The surface this binder covers on Hcp, the type VI secretion system tube protein from Acetobacteraceae, is made up of one face of a helix, the strand beside it and some neighboring loops. Much of it is hydrophobic, with several phenylalanines on offer, and the binder, a 91-residue minibinder, lays two helices across it. All structures and changes in binding described here come from computer modelling, and none has been measured.

Target sequence: MPILMQYKDVPGESKIKGFEKYIEVTSFEFGLGRRITSGVNSVREGSVVNMSEIVVKKSTDGTTIKLFEQACFGKLNNDVKFSFVRTGAGDPQEFMGIYLKNTGVSGLAFKAAGGSGVDSRPGETLHLNFGEIEVKYNPIGDDLTGSPSSTTWKLSSMTK

Starting binder: GDDDDDDGGVSDEELEKLFDEIIKIFKVIRDIFGDDEDDPDFKEARKLLIDAVKVYVALLFSGDEELAKKLKKRLKSLKKFLKEIKDKRKQ

Backbone model:
């Protein structure tokens, strides 16, 4: 399952049909939570929602210099999109999209493969801080032949 | 030990140290200039830092000790440049 990122105008190396020049990522991690107090007059109260930064892993590639520049000097007003793509008998299709607004790169770390291997491309971890997140889900069939429908969840980031 | 870090390649530990140095230099640039991104010295410092990162990325792919030496020289020159700017701004 390919995961593809568009970071503003930073072109990636994707050659996936319909997703050319997207940035290929190998992992995507996001979470949210809140503490819920209990036991007071049958009313439960949730605290302010804590949203994690998005943590992305990717191989070091042609985007690395620009993403490093974004981490150091970039503004925090970028639009960033993740496409979760299902491949099958037909053309690749997005079954989930995650849209970030007011986003910046808050961290970049490298992991060297070391040594001599042909597949020893360096890796990197990106941390993305965002102001808003929207999730769109297209429940496409397993073979990408089902009737698409979408449900949109729009979440506002609440920071402490 | 067995001198693995001298086998004609750059160790992961050395790569981490070089990256940490790049990050420290970035912090110095922000300390000197803050949000004054129109300053010609800022623009030069930014360009020199990004040029150093290009060498670092090439080093990540190759492990070439000559690139590590080139990077170290560039970082040293950039630190000197920033010190001169910091001194000038104090008058």
């Amino acid at each position: 399952m390919p995961i593809l990122m568009q970071y503003k105008d930073v072109p990636g190396e994707s050659k996936i049909k319909g997703f050319e020049k997207y940035i290929e990522v190998t992992s995507f991690e996001f979470g949210l939570g809140r503490r819920i107090t209990s036991g007071v007059n049958s009313v439960r109260e949730g605290s302010v929602v804590n949203m994690s930064e998005i943590v992305v892993k990717k191989s070091t590639d042609g985007t690395t210099i620009k993403l490093f520049e974004q981490a150091c000097f970039g503004k925090l007003n970028n639009d960033v999109k993740f496409s979760f793509v299902r491949t099958g008998a037909g053309d690749p299709q997005e079954f989930m999209g995650i849209y970030l607004k007011n986003t910046g790169v808050s961290g970049l770390a490298f992991k060297a493969a070391g040594g001599s291997g042909v597949d020893s491309r360096p890796g990197e971890t990106l941390h993305l801080n965002f102001g808003e997140i929207e999730v769109k889900y297209n429940p496409i069939g397993d073979d990408l032949t089902g009737s698409p429908s979408s449900t949109t969840w729009k979440l506002s980031s609440m920071t402490k | 030990g067995d001198d693995d870090d001298d086998d004609g390649g750059v160790s992961d530990e050395e790569l981490e140290k070089l990256f940490d140095e790049i990050i420290k230099i970035f912090k110095v640039i922000r300390d000197i200039f803050g949000d004054d991104e129109d300053d010609p010295d800022f623009k030069e410092a930014r360009k020199l830092l990004i040029d150093a990162v290009k060498v670092y990325v090439a080093l990540l792919f190759s492990g070439d000790e000559e690139l590590a030496k080139k990077l170290k020289k560039r970082l040293k020159s950039l630190k000197k440049f920033l010190k001169e700017i910091k001194d000038k701004r104090k008058q």

In the starting model, the binder's first helix runs along the target's F110, F68, C72 and F73. Its second helix stretches from the target's F73 and E69, past F68 and I65, to F110 and the loop residues T60 and P122. Each mutant is made from the running best and compared with it, beginning with this starting design.

## Mutant 1: Y56→E

The binder's Y56, in the second helix, rests against F110 on the target's strand. With glutamate in its place, computed binding goes down. E56 still reaches F110, but the contact is probably a poorer one: a broad aromatic ring suits a phenylalanine better than a short carbon chain ending in a charge that prefers water.

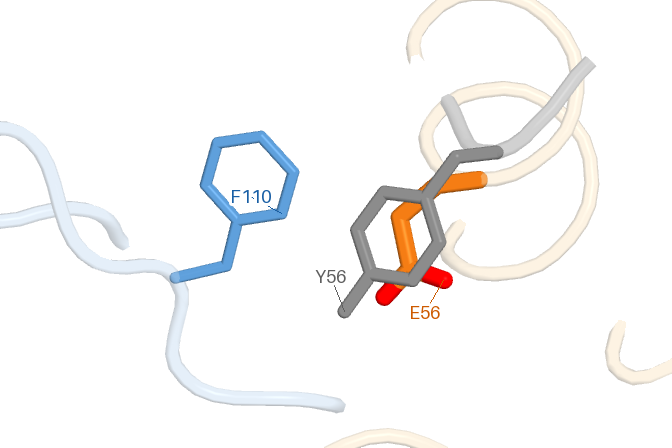
Y56→E beside the target's F110, with the old side chain in gray, the new one in orange and target residues in blue. The close-ups each come from a single predicted structure, whose polar contacts are dashed; the description keeps to bonds found in a majority of the models.

## Mutant 2: F19→I + F61→N

F19, in the binder's first helix, bridges the target's F68 and F110, while F61, in the second, lies against the target's T60 and P122. Computed binding drops with this pair, and the model cannot place the binder reliably. Both replacements trade an aromatic ring for something smaller, so lost hydrophobic coverage is a plausible cause, though their effects cannot be separated.

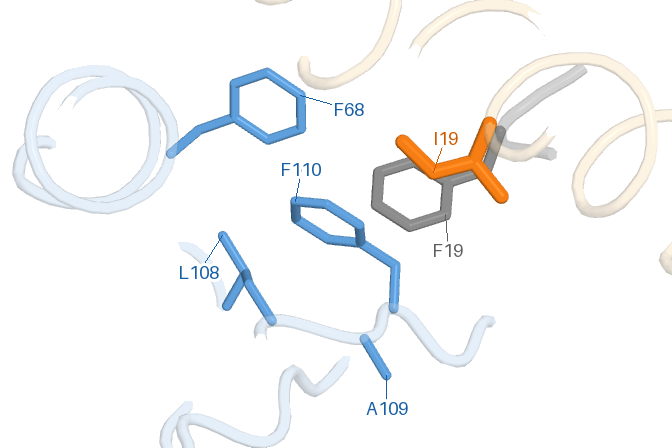
F19→I, shown with the target's F68, L108, A109 and F110.

## Mutant 3: R30→E

R30, in the binder's first helix, donates a hydrogen bond to the backbone of the target's C72. Reversing its charge sends computed binding down. E30 keeps no lasting contact with the target. A backbone carbonyl needs a donor, and a carboxylate offers only acceptors, which likely explains the loss.

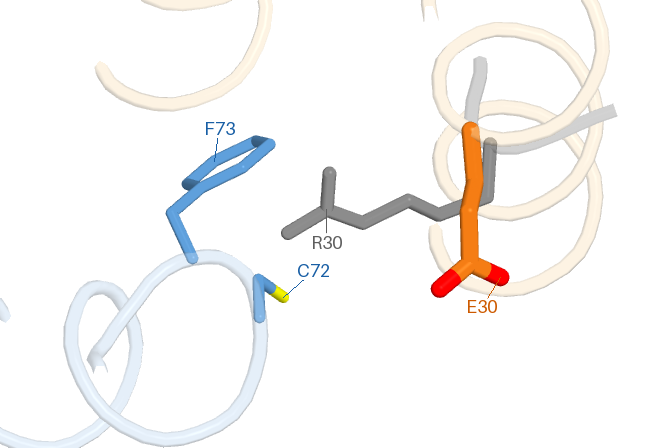
R30→E near the target's C72 and F73.

## Mutant 4: D12→F + F19→L

The binder's D12, at the start of the first helix, only grazes the target's loop at A112, A113 and G114. F19 sits against the target's F68 and F110. Computed binding goes down for the combination.

F12 does settle against the target's A112, but L19 holds only F110 and lets go of F68, and the binder's V57 loses the target's I65. Leucine may be too small to span both target rings, although position 12 could share the blame.

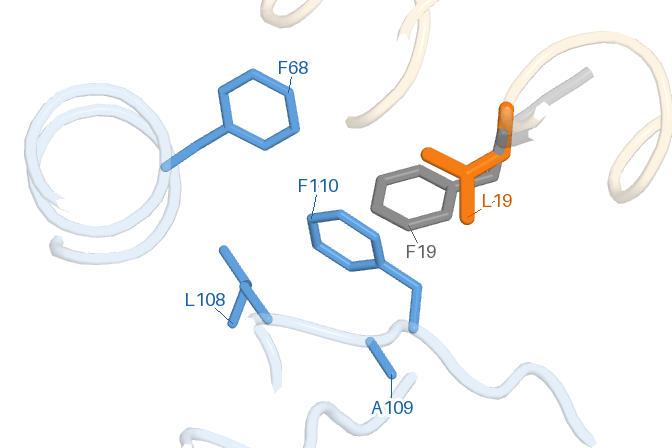
F19→L among the target's F68, L108, A109 and F110.

## Mutant 5: V57→Y

V57, in the binder's second helix, makes a hydrophobic contact with the target's I65. Tyrosine here lowers computed binding and leaves the binder's position uncertain. There are no dependable contacts to read, but a reasonable guess is that a space suited to valine cannot take a long, rigid ring.

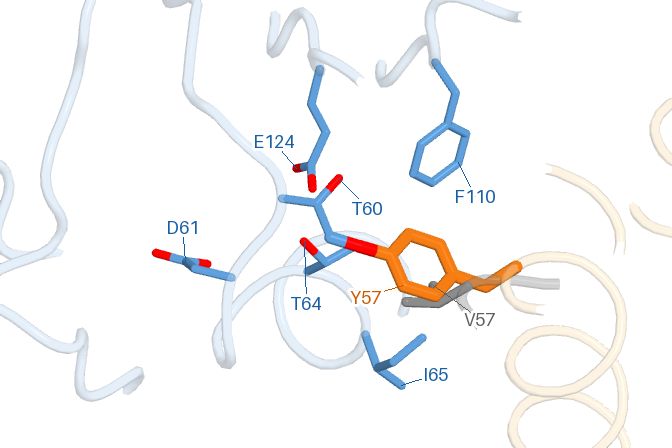
V57→Y with the target's T60, D61, T64, I65, F110 and E124.

## Mutant 6: R30→E + L49→I

This mutant replaces the binder's R30, the donor to the target's C72 backbone, along with L49, which touches the target's F73 from the second helix. Computed binding falls steeply, and no trustworthy complex emerges.

R30→E alone cost less, so L49→I appears to add damage of its own. Isoleucine is the same size as leucine but branches closer to the backbone, which may spoil the fit against the target's ring.

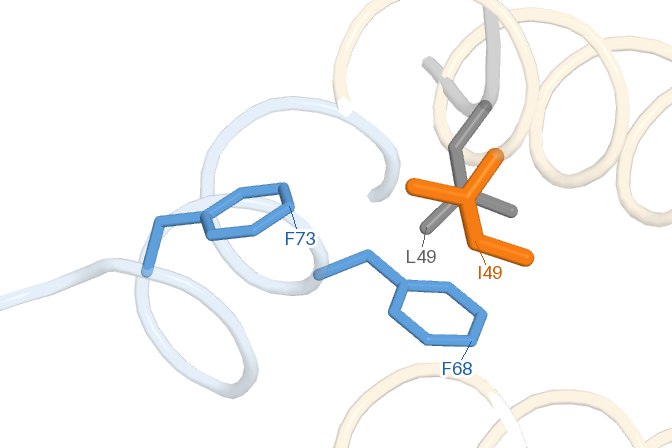
L49→I next to the target's F68 and F73.

## Mutant 7: F26→M + L49→H

The binder's F26, in the first helix, covers the target's C72 and F73, and L49 meets that same F73. Replacing both takes computed binding far down, with no reliable docking arrangement. Putting a polar histidine into a hydrophobic cluster is a plausible cause, but this mutant cannot distinguish that from the effect of the methionine.

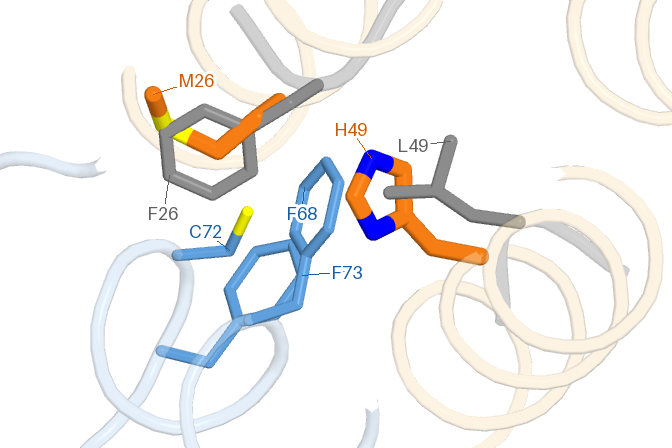
F26→M and L49→H around the target's F68, C72 and F73.

## Mutant 8: F26→Y + A52→I

Here the binder's F26, which lies over the target's C72 and F73, changes together with A52, a second-helix residue with no regular target contact. Computed binding goes up, and this mutant becomes the running best.

Y26 keeps the ring contacts and adds a hydrogen bond to the target's C72 backbone. I52 still makes no consistent contact with the target, though it might improve packing within the binder. The new bond is the visible difference, but the gain could come from either replacement.

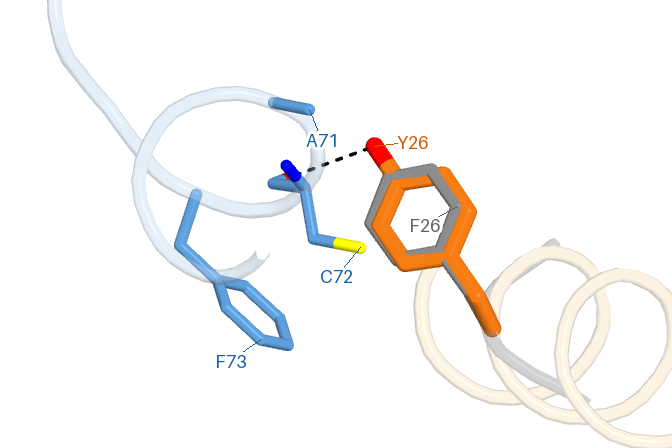
F26→Y beside the target's A71, C72 and F73.

## Mutant 9: R30→H + L60→W

The binder's R30 bonds to the target's C72 backbone, and L60, late in the second helix, sits against the target's F110 and P122. The result is a large drop in computed binding, and the model fails to settle on a placement. Histidine may be too short to reach the carbonyl, and tryptophan may be too bulky for the leucine's space. Either or both could be responsible.

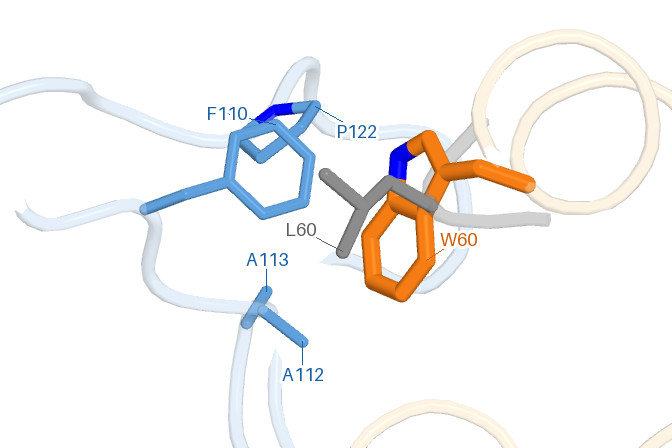
L60→W with the target's F110, A112, A113 and P122.

## Mutant 10: R30→K

Lysine keeps the positive charge of the binder's R30, the residue that bonds to the target's C72 backbone. Computed binding goes down. K30 merely brushes C72, and the hydrogen bond is gone. Taken with the glutamate result, this suggests that charge alone is not enough, and that arginine's reach and flat array of donors are what suit this spot.

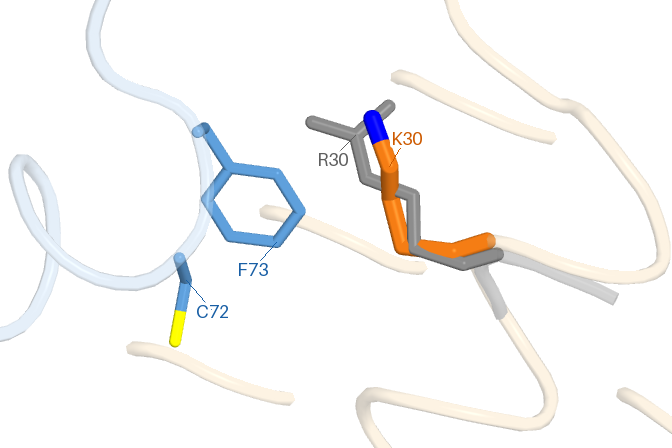
R30→K near the target's C72 and F73.

## Mutant 11: V53→F

V53, in the middle of the binder's second helix, touches only the target's F68. With phenylalanine there, computed binding rises, and the replacement joins the running best.

F53 reaches the target's T64, I65, F68 and F110, and the binder's L49 and I50 now meet F68 as well. Valine apparently left room between the target's helix and strand that a ring can fill. Compare V57→Y, one helical turn away: the value of extra bulk seems to depend on the space in front of it.

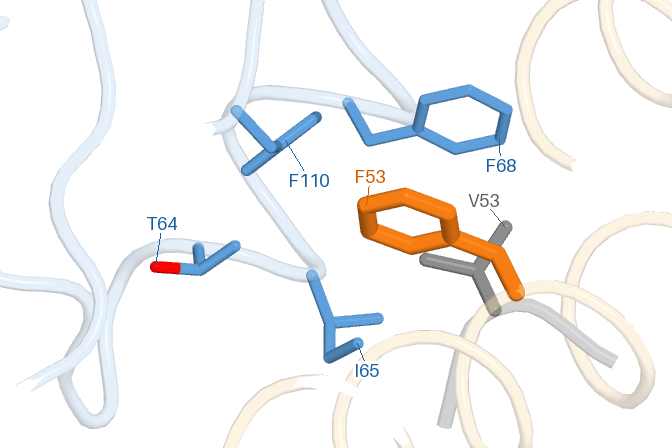
V53→F among the target's T64, I65, F68 and F110.

## Mutant 12: D12→E + F61→Y

In the running best, the binder's D12 makes only glancing contact with the target's A112, and F61 leans on the target's T60 and P122. Computed binding goes up, and both replacements are carried forward.

E12, one methylene longer than aspartate, forms a hydrogen bond to the target's A112 backbone. Y61 keeps the earlier contacts, adds the target's R121, and hydrogen bonds to both the backbone and side chain of T60. Each seems to bring a polar group within reach of a partner on a loop, but neither was tested alone.

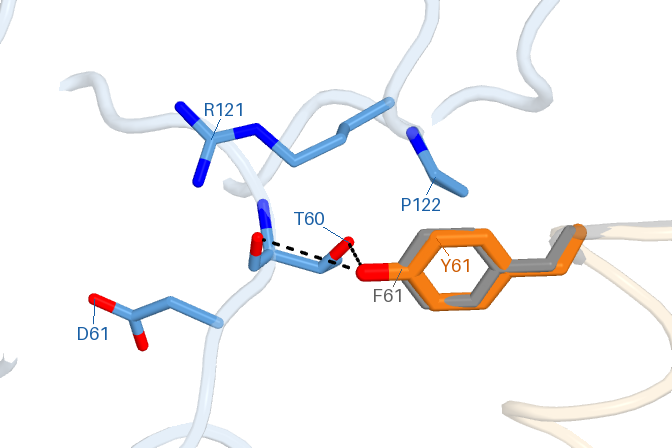
F61→Y with the target's T60, D61, R121 and P122.

## Mutant 13: S11→T + Y26→A

The binder's S11 lies in a loop with no persistent target contact, while Y26 covers the target's C72 and F73 and bonds to the C72 backbone. Computed binding stays about level, so the running best is unchanged.

T11 remains off the interface, and A26 touches only C72. The binder's I29 and R30 now contact the target's F73, which may make up for the missing ring. Elsewhere, the binder's E12 loses its bond to the target's A112, R46 its packing against E69, and V57 its contact with I65.

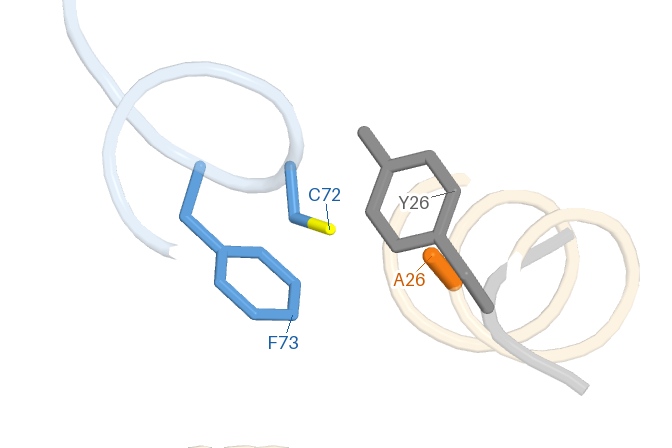
Y26→A beside the target's C72 and F73.

## Mutant 14: Y26→A + D64→K

The binder's Y26 again gives up its ring and hydroxyl over the target's C72 and F73, this time alongside D64, a binder loop residue with no stable target contact. Computed binding hardly moves, and neither replacement is kept.

K64 does not engage the target. The gains and losses of the previous mutant recur, plus a salt bridge from the binder's E37 to the target's K75. A similar outcome with different partner replacements suggests that tyrosine is dispensable at position 26 when neighbors can cover F73.

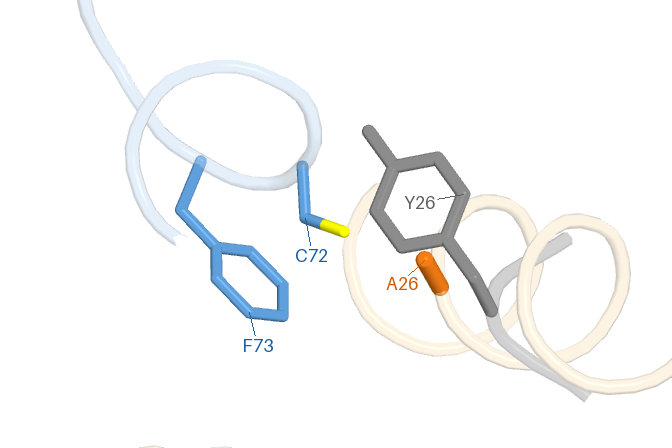
Y26→A shown against the target's C72 and F73.

## Mutant 15: L49→A

The binder's L49 now contacts both F68 and F73 on the target. Trimming it to alanine sends computed binding sharply down, and the model no longer finds a convincing complex. This single replacement shows the position's importance most directly, probably because it leaves a gap between the target's rings. It also fits the large losses in the mutants carrying isoleucine or histidine here.

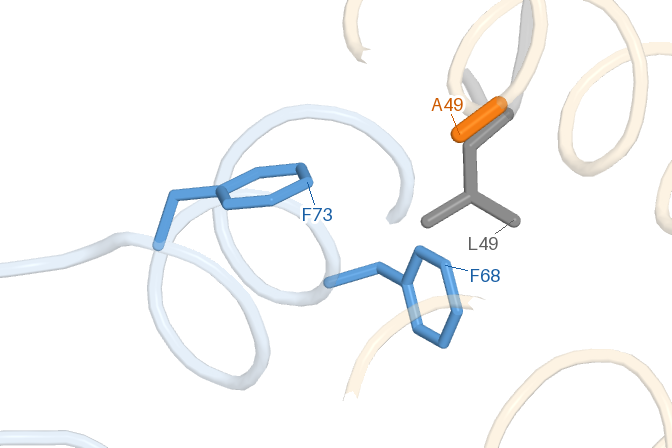
L49→A next to the target's F68 and F73.

## What the target wants

The best design overall is mutant 12, which carries D12→E + F26→Y + A52→I + V53→F + F61→Y. Its computed binding is far above that of the start, and its interface is predicted with confidence.

Final binder: GDDDDDDGGVSEEELEKLFDEIIKIYKVIRDIFGDDEDDPDFKEARKLLIDIFKVYVALLYSGDEELAKKLKKRLKSLKKFLKEIKDKRKQ

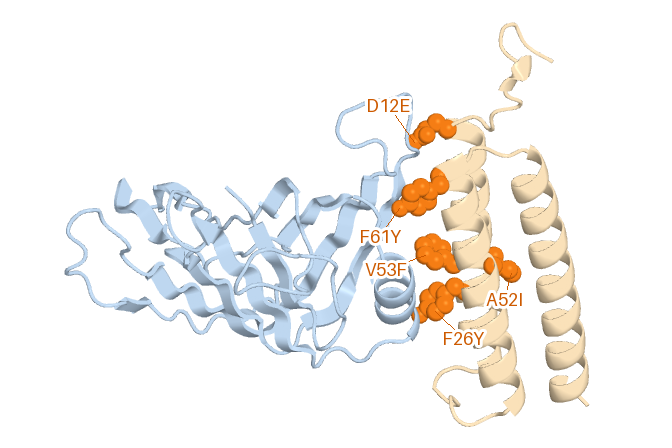
The whole final complex, with the target in pale blue, the binder in pale orange and side chains that differ from the start as orange spheres.

The predictions favor close hydrophobic coverage of the target's F68, F73 and F110. On the binder, that means leucine at 49, phenylalanine at 53, an aromatic ring at 56 and a compact side chain such as valine at 57. F19 and L60 also look worth keeping, though they were changed only in pairs. The binder's I22, F42, I50 and K54 extend this surface, and R46 forms a salt bridge with the target's E69, but none of these was varied.

Around the edges, the predictions favor side chains that can hydrogen bond to the target's backbone: arginine at binder position 30 for C72 and, as a pair, glutamate at 12 for A112 and tyrosine at 61 for T60. Position 26 is more forgiving, with tyrosine and alanine faring about equally.

The changes to avoid, by these predictions, are shrinking or reshaping the binder's L49, putting an acid against the target's F110, crowding position 57 with a ring, and swapping R30 for an acid or even for lysine.